Sequence changes in a minibinder against a Cloacimonas pyrophosphokinase

The target is 2-amino-4-hydroxy-6-hydroxymethyldihydropteridine pyrophosphokinase from Candidatus Cloacimonas sp.

Target sequence: MIYHLLLGSNMQDPPRQIETACTQIAALAGVSISRQSRMRLTKPYGKTDQDDFYNMVLELESDLEAQDLLECLMDIEQSMGRVRAEKWGPRTIDIDILLAENTVISRKELNIPHSDLHNRAFALSLLCELVPDAIHPIYNKTMRELLDSLPGGNT

Starting binder: QISFRSFLAKNGEEVYGLLRELRKELSEEYARAVVQFMVDNGMDEEFARDFVKLVLERAKKRAAQ

Here is the predicted structure of the unmutated complex.
Amino acid sequence: MIYHLLLGSNMQDPPRQIETACTQIAALAGVSISRQSRMRLTKPYGKTDQDDFYNMVLELESDLEAQDLLECLMDIEQSMGRVRAEKWGPRTIDIDILLAENTVISRKELNIPHSDLHNRAFALSLLCELVPDAIHPIYNKTMRELLDSLPGGNT
Amino acid sequence: QISFRSFLAKNGEEVYGLLRELRKELSEEYARAVVQFMVDNGMDEEFARDFVKLVLERAKKRAAQ
């Protein structure tokens, strides 16, 4: 199964957090990182007191079922997200599953393709670095076509 | 020394071949071979050892399930 992940960070040296997440993902049994997009800087939407948000896309080859992969990714986020949490703290890394080839999964905790992918120009732009011709199985359009249909679709 | 992402971009096919054998055998000999391959291709030795240790920990945990 080919998966595409979105990694994002906006705190505690975001490029280093993304590098650490890549290391953690590469160490998963049953997972190989086959390709990577460039890491791209994105300004947060609206007003915020947070610094720059960095994103990249990974392409994985894996025999894991999507639910098992999600659990592994959530464990990585949790292990990276808190140093000494006596209460809920912000995460240092976000890891989302964007695509699993032509698979459609619609569950409360797992949506593939990612439920907001078609609205996120930055995610579509990063996907287009790897798989511009991949078909979104719900909208029946390529990643390129979805990107081109958005305002400022090349960010 | 190069970043882990750069190392993977250049050496991914070969290192994943080595990791597959390491996960199958779970041996110190294969672990040292993977560390040496990573170092020979520009990775920091301490990082390489930590990475291989993490790979082994996850492989052993999965085998125990």

All structures here, and the effect of every swap, are computed predictions rather than measurements.

The first mutant is Arg5Pro. In the binder's first helix, Arg5 rests against target Glu19, Cys22, Gln36 and Met56, hydrogen bonding to Glu19 and Gln36 through its backbone and to Gln36 through its side chain. For this binder, the swap is predicted to hinder binding severely. No reliable docked arrangement emerges, plausibly because proline lacks both the backbone NH and the long polar side chain.

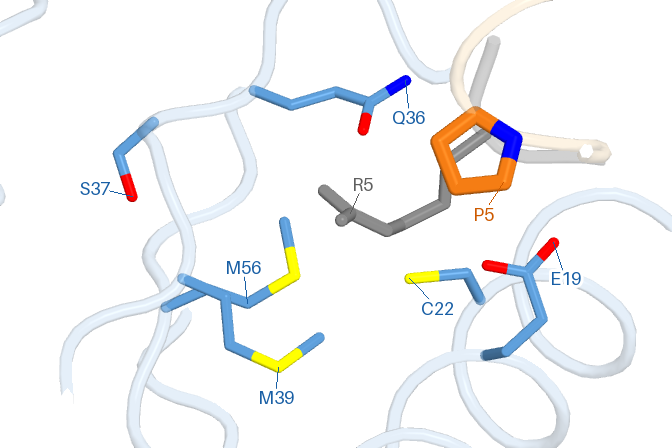
Arg5Pro overlaid on the earlier pose near Glu19, Cys22, Gln36 and Met56, with the old side chain gray, the new one orange and target residues blue. In every panel, a dashed line is a polar contact in that particular model; the discussion ignores those that don't recur across predictions.

The binder is next altered by Phe4Lys. Phe4 lies against target Cys22, Thr23 and Ala26, and its backbone hydrogen bonds to Glu19. The modelled grip is greatly loosened. The mutant finds no convincing placement, which suggests that a flexible, charged chain cannot replace a ring on this largely nonpolar patch.

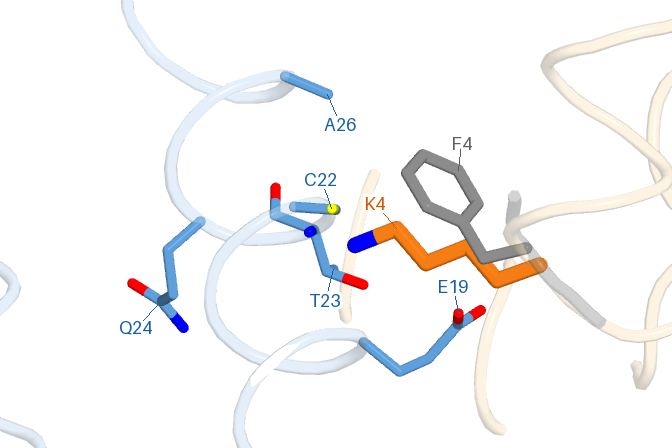
Phe4Lys overlaid on the earlier pose beside target Glu19, Cys22, Thr23 and Ala26.

Arg62, near the end of the binder's third helix, touches target Ala29. If Arg62Met were made, binding would be expected to weaken. Methionine still reaches Ala29, while binder Phe4 loses touch with target Cys22. The positive charge may be useful here, though the contacts give no clear explanation.

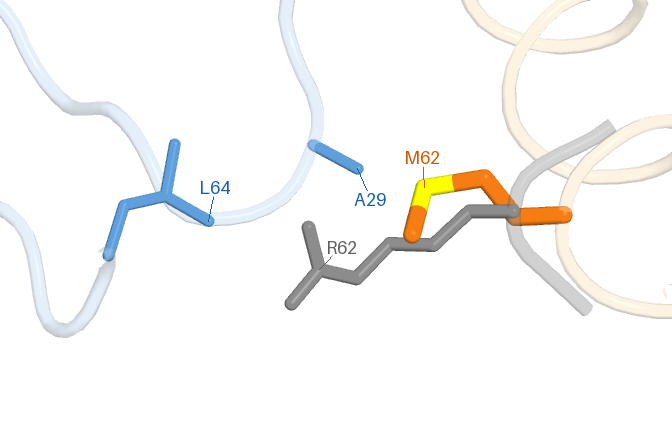
Arg62Met with target Ala29 and Leu64.

Phe47, earlier in the same helix, leans on target Thr23. If Phe47Ser is introduced, the predicted verdict is heavy impairment. The binding mode becomes uncertain. Serine is probably too small and polar to cover the threonine, and the ring may also support the binder's own core.

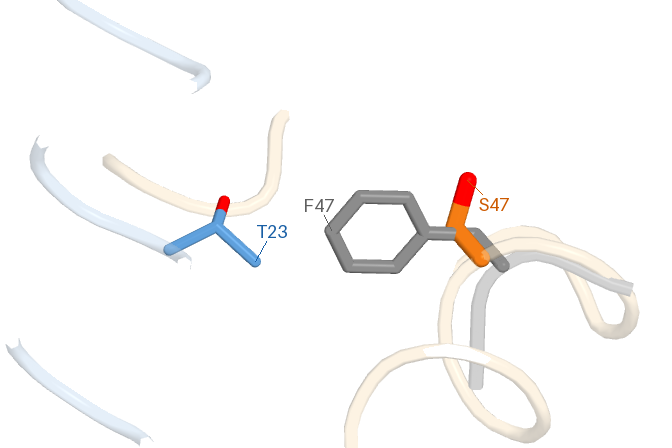
Phe47Ser overlaid on the earlier pose next to target Thr23.

Mutant Arg32Glu changes a residue in the binder's second helix that has no consistent contact with the target. Computed binding is enhanced, and this becomes the current lead. The glutamate has no steady partner on the target either, so direct contact does not explain the gain. Overall charge or the binder's own stability could be involved.

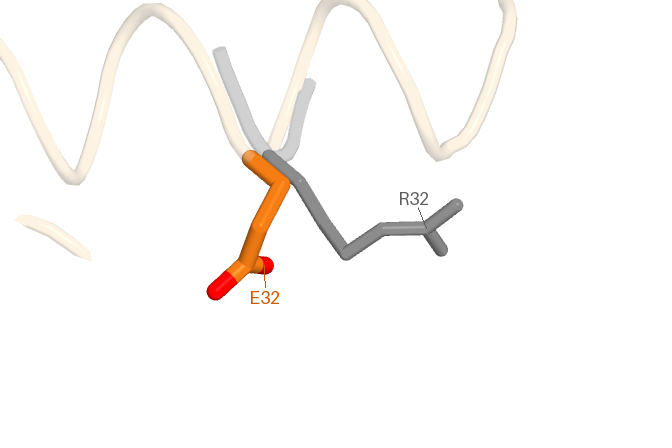
Arg32Glu, with no target residue near enough to be drawn.

Leu54, in the binder's third helix, fits against target Gln24 and Ala27 in the starting design. What Leu54Tyr does to the current lead is sharply reduce predicted binding. The mutant cannot be placed with confidence, perhaps because a long, rigid phenol does not fit where the helices meet.

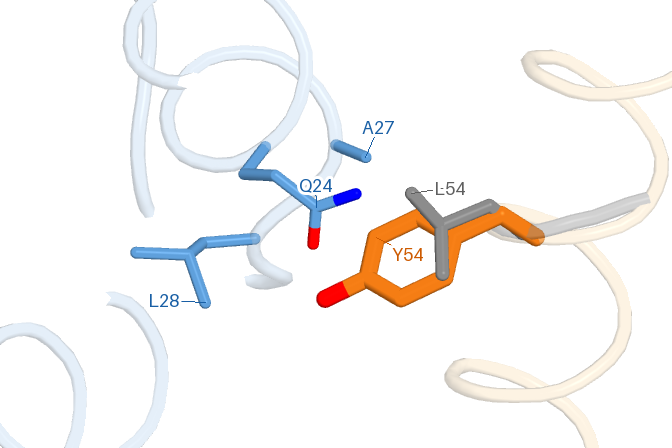
Leu54Tyr overlaid on the earlier pose near target Gln24, Ala27 and Leu28.

Arg5Asp returns to binder Arg5, which in the current lead also forms a salt bridge with target Glu19 and a hydrogen bond to the backbone of Ser37. This swap is predicted to hinder binding badly. No dependable complex results. Aspartate likely falls short of arginine's partners while bringing a negative charge close to Glu19.

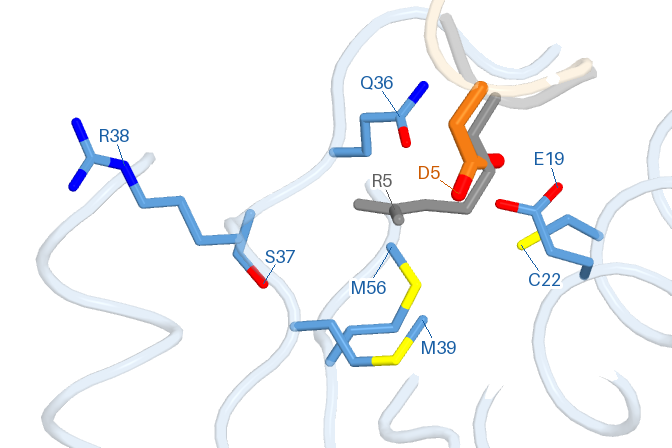
Arg5Asp overlaid on the earlier pose among target Glu19, Cys22, Gln36, Ser37 and Met56.

The current lead is then altered by Phe4Tyr, adding a hydroxyl to the ring that covers target Cys22, Thr23 and Ala26. Its predicted hold is much loosened. The docking is again uncertain. Taken with the lysine result, this suggests a snug site with little tolerance for a polar tip.

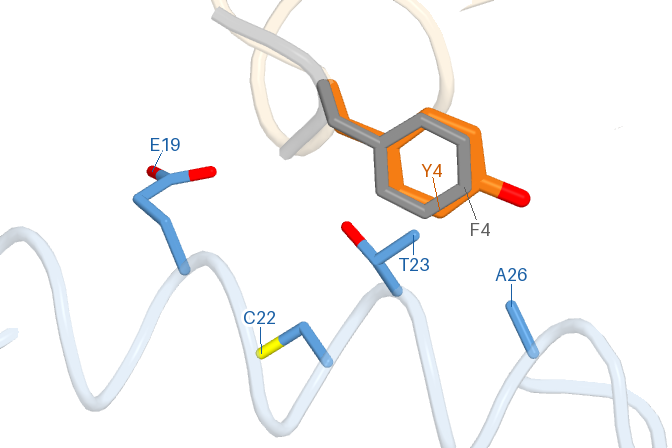
Phe4Tyr overlaid on the earlier pose beside target Glu19, Cys22, Thr23 and Ala26.

Val55, in the binder's third helix, meets target Ala27. If Val55Ala were made, modelled binding would be compromised. Alanine keeps the contact but presumably fills less space, and the target's own small side chain cannot make up the difference.

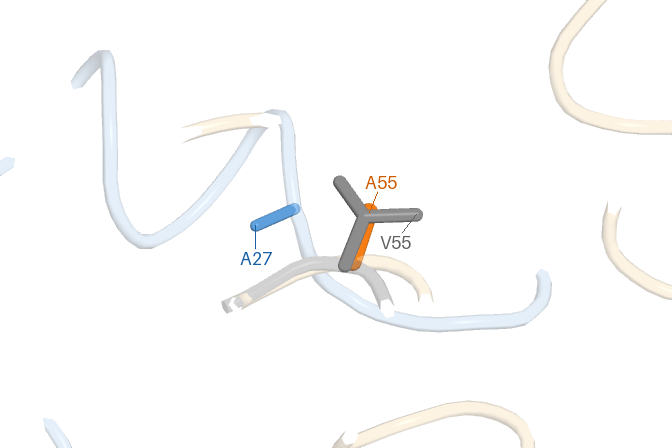
Val55Ala facing target Ala27.

Arg5Tyr replaces the binder arginine that spans target Glu19, Cys22, Gln36, Ser37 and Met56. The computed verdict is strong impairment. Tyrosine keeps contact with Gln36 and Met56 and bonds to the Ser37 backbone, but gives up Cys22, the side-chain bond to Gln36 and every link to Glu19, which binder Phe4 now rests against. All the replacements at position 5 lack arginine's combination of reach and positive charge, a likely common cause.

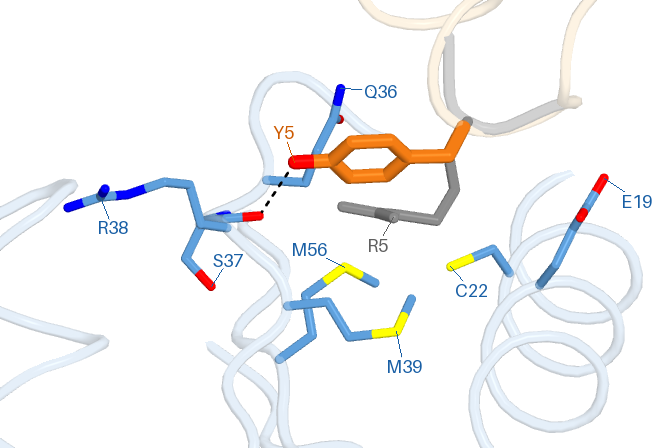
Arg5Tyr among target Glu19, Cys22, Gln36, Ser37 and Met56.

Mutant Arg58Asp alters a third-helix residue that hydrogen bonds to the backbone and side chain of target Gln24 and lies along Ala27 and Leu28. Predicted binding is greatly diminished. There is no trustworthy pose to inspect, but aspartate seems too short for this span and cannot donate hydrogen bonds as arginine does.

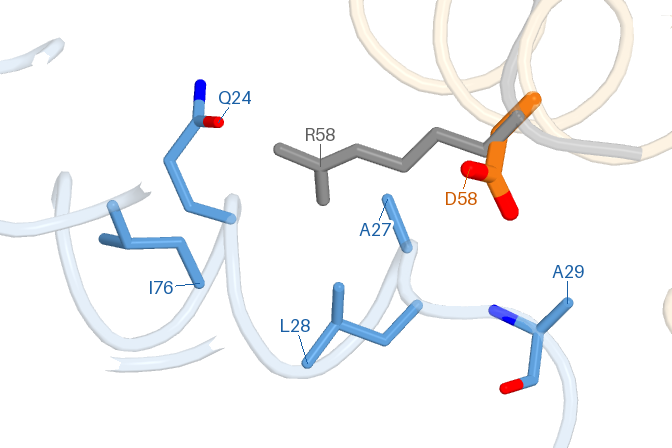
Arg58Asp overlaid on the earlier pose near target Gln24, Ala27 and Leu28.

Tyr16, in the binder's first helix, sits against Ser32 and Ile33 on a target strand and hydrogen bonds to the Ile33 backbone. What Tyr16Asn does is boost predicted binding substantially, and the current lead now carries Arg32Glu + Tyr16Asn. Asparagine keeps the Ser32 contact and the hydrogen bond, without packing against Ile33. Binder Arg5 gains contact with target Met39 and binder Arg23 bonds to the Val31 backbone, while binder Arg62 loses a bond to the Ala29 backbone. A compact amide may let the helix settle better against the strand.

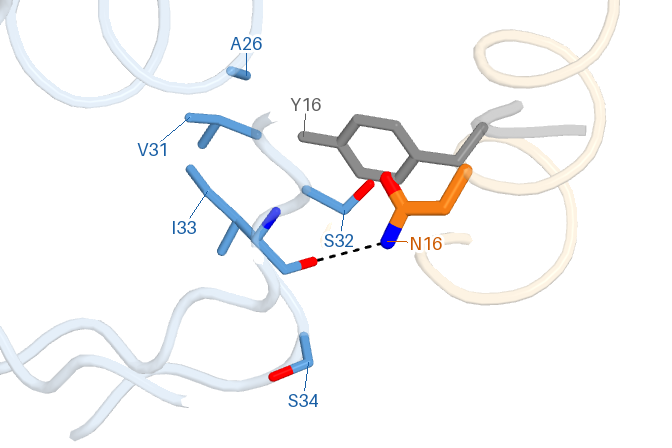
Tyr16Asn beside target Val31, Ser32, Ile33 and Ser34.

Leu19, further along that binder helix, has no lasting contact with the target. For this binder, Leu19Lys is expected to hinder binding greatly. Lysine hydrogen bonds to the backbone of target Ala26, Leu28 and Val31, but binder Arg23 loses its bonds to Ala26 and Leu28, and binder Ser3 its bond to target Glu19. The lysine appears to compete with Arg23 for the same partners, and removing leucine may also weaken the binder's core.

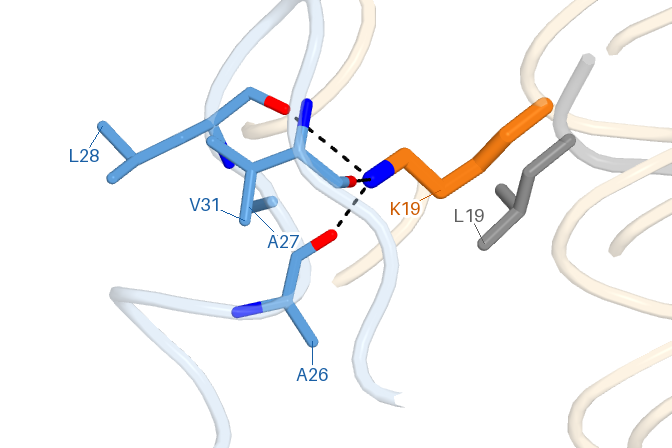
Leu19Lys with target Ala26, Ala27, Leu28 and Val31.

The binder is next altered by Phe4Val, at the ring that lies over target Cys22, Thr23 and Ala26 and whose backbone bonds to Glu19. The computed grip is loosened by a wide margin. Valine touches only Thr23. Binder Arg5 also loses its backbone bond to Glu19 and its Met39 contact, and binder Phe47 comes away from Thr23. Position 4 therefore seems to need phenylalanine's size and shape as well as its nonpolar character.

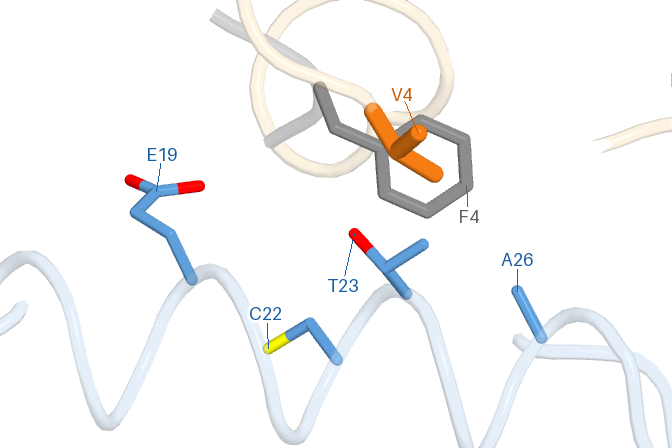
Phe4Val beside target Glu19, Cys22, Thr23 and Ala26.

Leu8, in the binder's first helix, contacts target Ile33. If Leu8Ile were made, predicted binding would be essentially untouched, so the current lead keeps leucine. Isoleucine meets the same residue, and a similar hydrophobic volume apparently serves about as well.

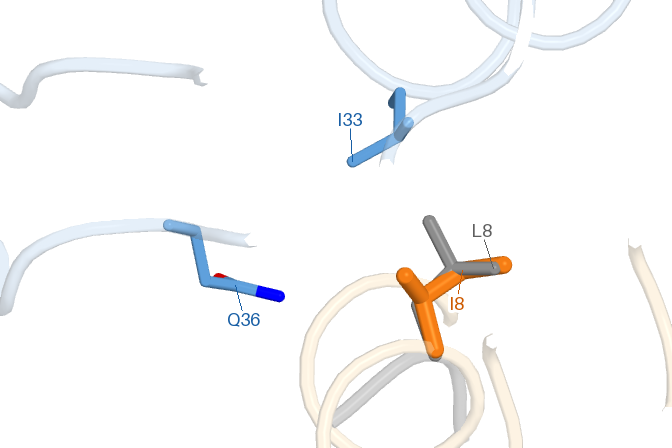
Leu8Ile near target Ile33 and Gln36.

Binder Arg23 hydrogen bonds to the backbone of target Ala26, Leu28 and Val31, where a target helix ends and turns into a strand. If Arg23Leu is introduced, the modelled verdict is severe impairment. Leucine makes no stable contact, and binder Ser3 loses its bond to target Glu19, although binder Arg62 regains its bond to the Ala29 backbone. The exposed carbonyls of this turn probably need a donor, which leucine's side chain lacks.

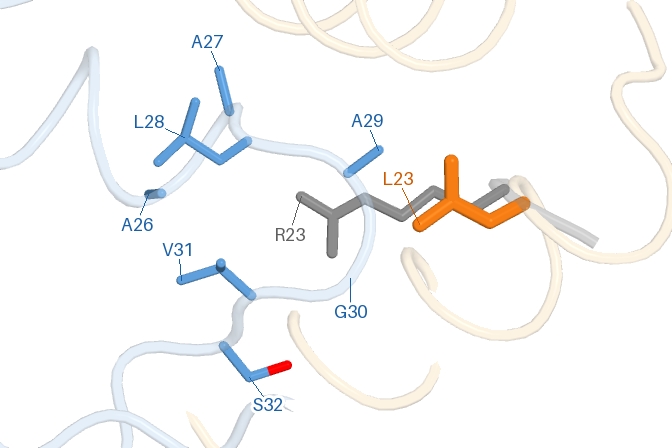
Arg23Leu beside the target stretch from Ala26 to Ser32.

Mutant Phe51Leu changes a ring in the binder's third helix that covers target Thr23, Ala26 and Ala27. Predicted binding is much diminished. Leucine only grazes Thr23 and Ala27 and misses Ala26, so these small target residues seem to call for a broad side chain opposite them.

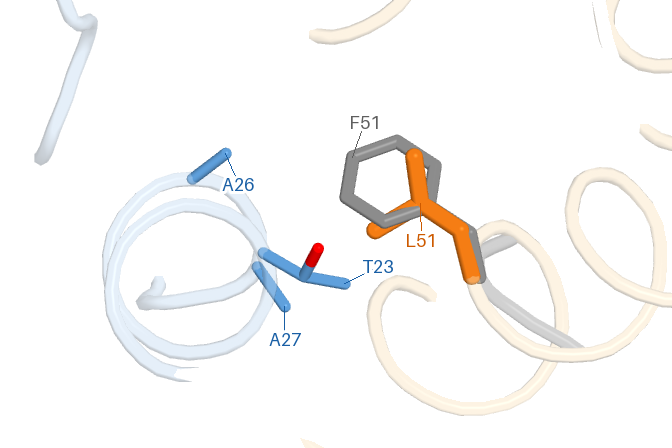
Phe51Leu facing target Thr23, Ala26 and Ala27.

The best design overall is Arg32Glu + Tyr16Asn, with a confidently modelled interface and predicted binding far better than at the start.

Final binder: QISFRSFLAKNGEEVNGLLRELRKELSEEYAEAVVQFMVDNGMDEEFARDFVKLVLERAKKRAAQ

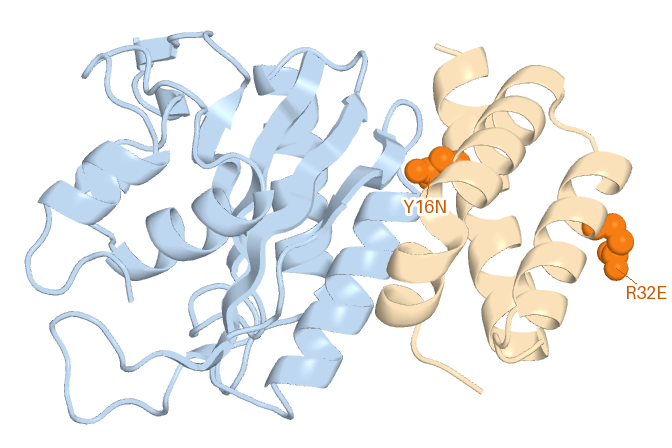
The final complex, with the target pale blue, the binder pale orange and the changed side chains as orange spheres.

The predictions favor close nonpolar coverage of the target helix at Cys22, Thr23, Ala26 and Ala27. On the binder, that means phenylalanine at 4, 47 and 51, leucine at 54 and valine at 55. Leucine or isoleucine at 8 suits target Ile33.

Around this patch they favor long, positive hydrogen-bond donors: binder Arg5 for target Glu19 and Gln36, Arg23 for the backbone of Ala26, Leu28 and Val31, and Arg58 for Gln24. Binder Arg62 rests on target Ala29 and forms a salt bridge with Asp63 in the final model. The compact Asn16 is preferred to tyrosine at the target's Ile33 backbone, and binder Glu32 is favored for reasons the contacts do not reveal.

The changes to avoid, by these predictions, are shrinking the nonpolar contact residues, putting tyrosine at binder position 4 or 54 or lysine at 4, removing the interface arginines, and placing a lysine at 19 that competes for backbone partners Arg23 already serves.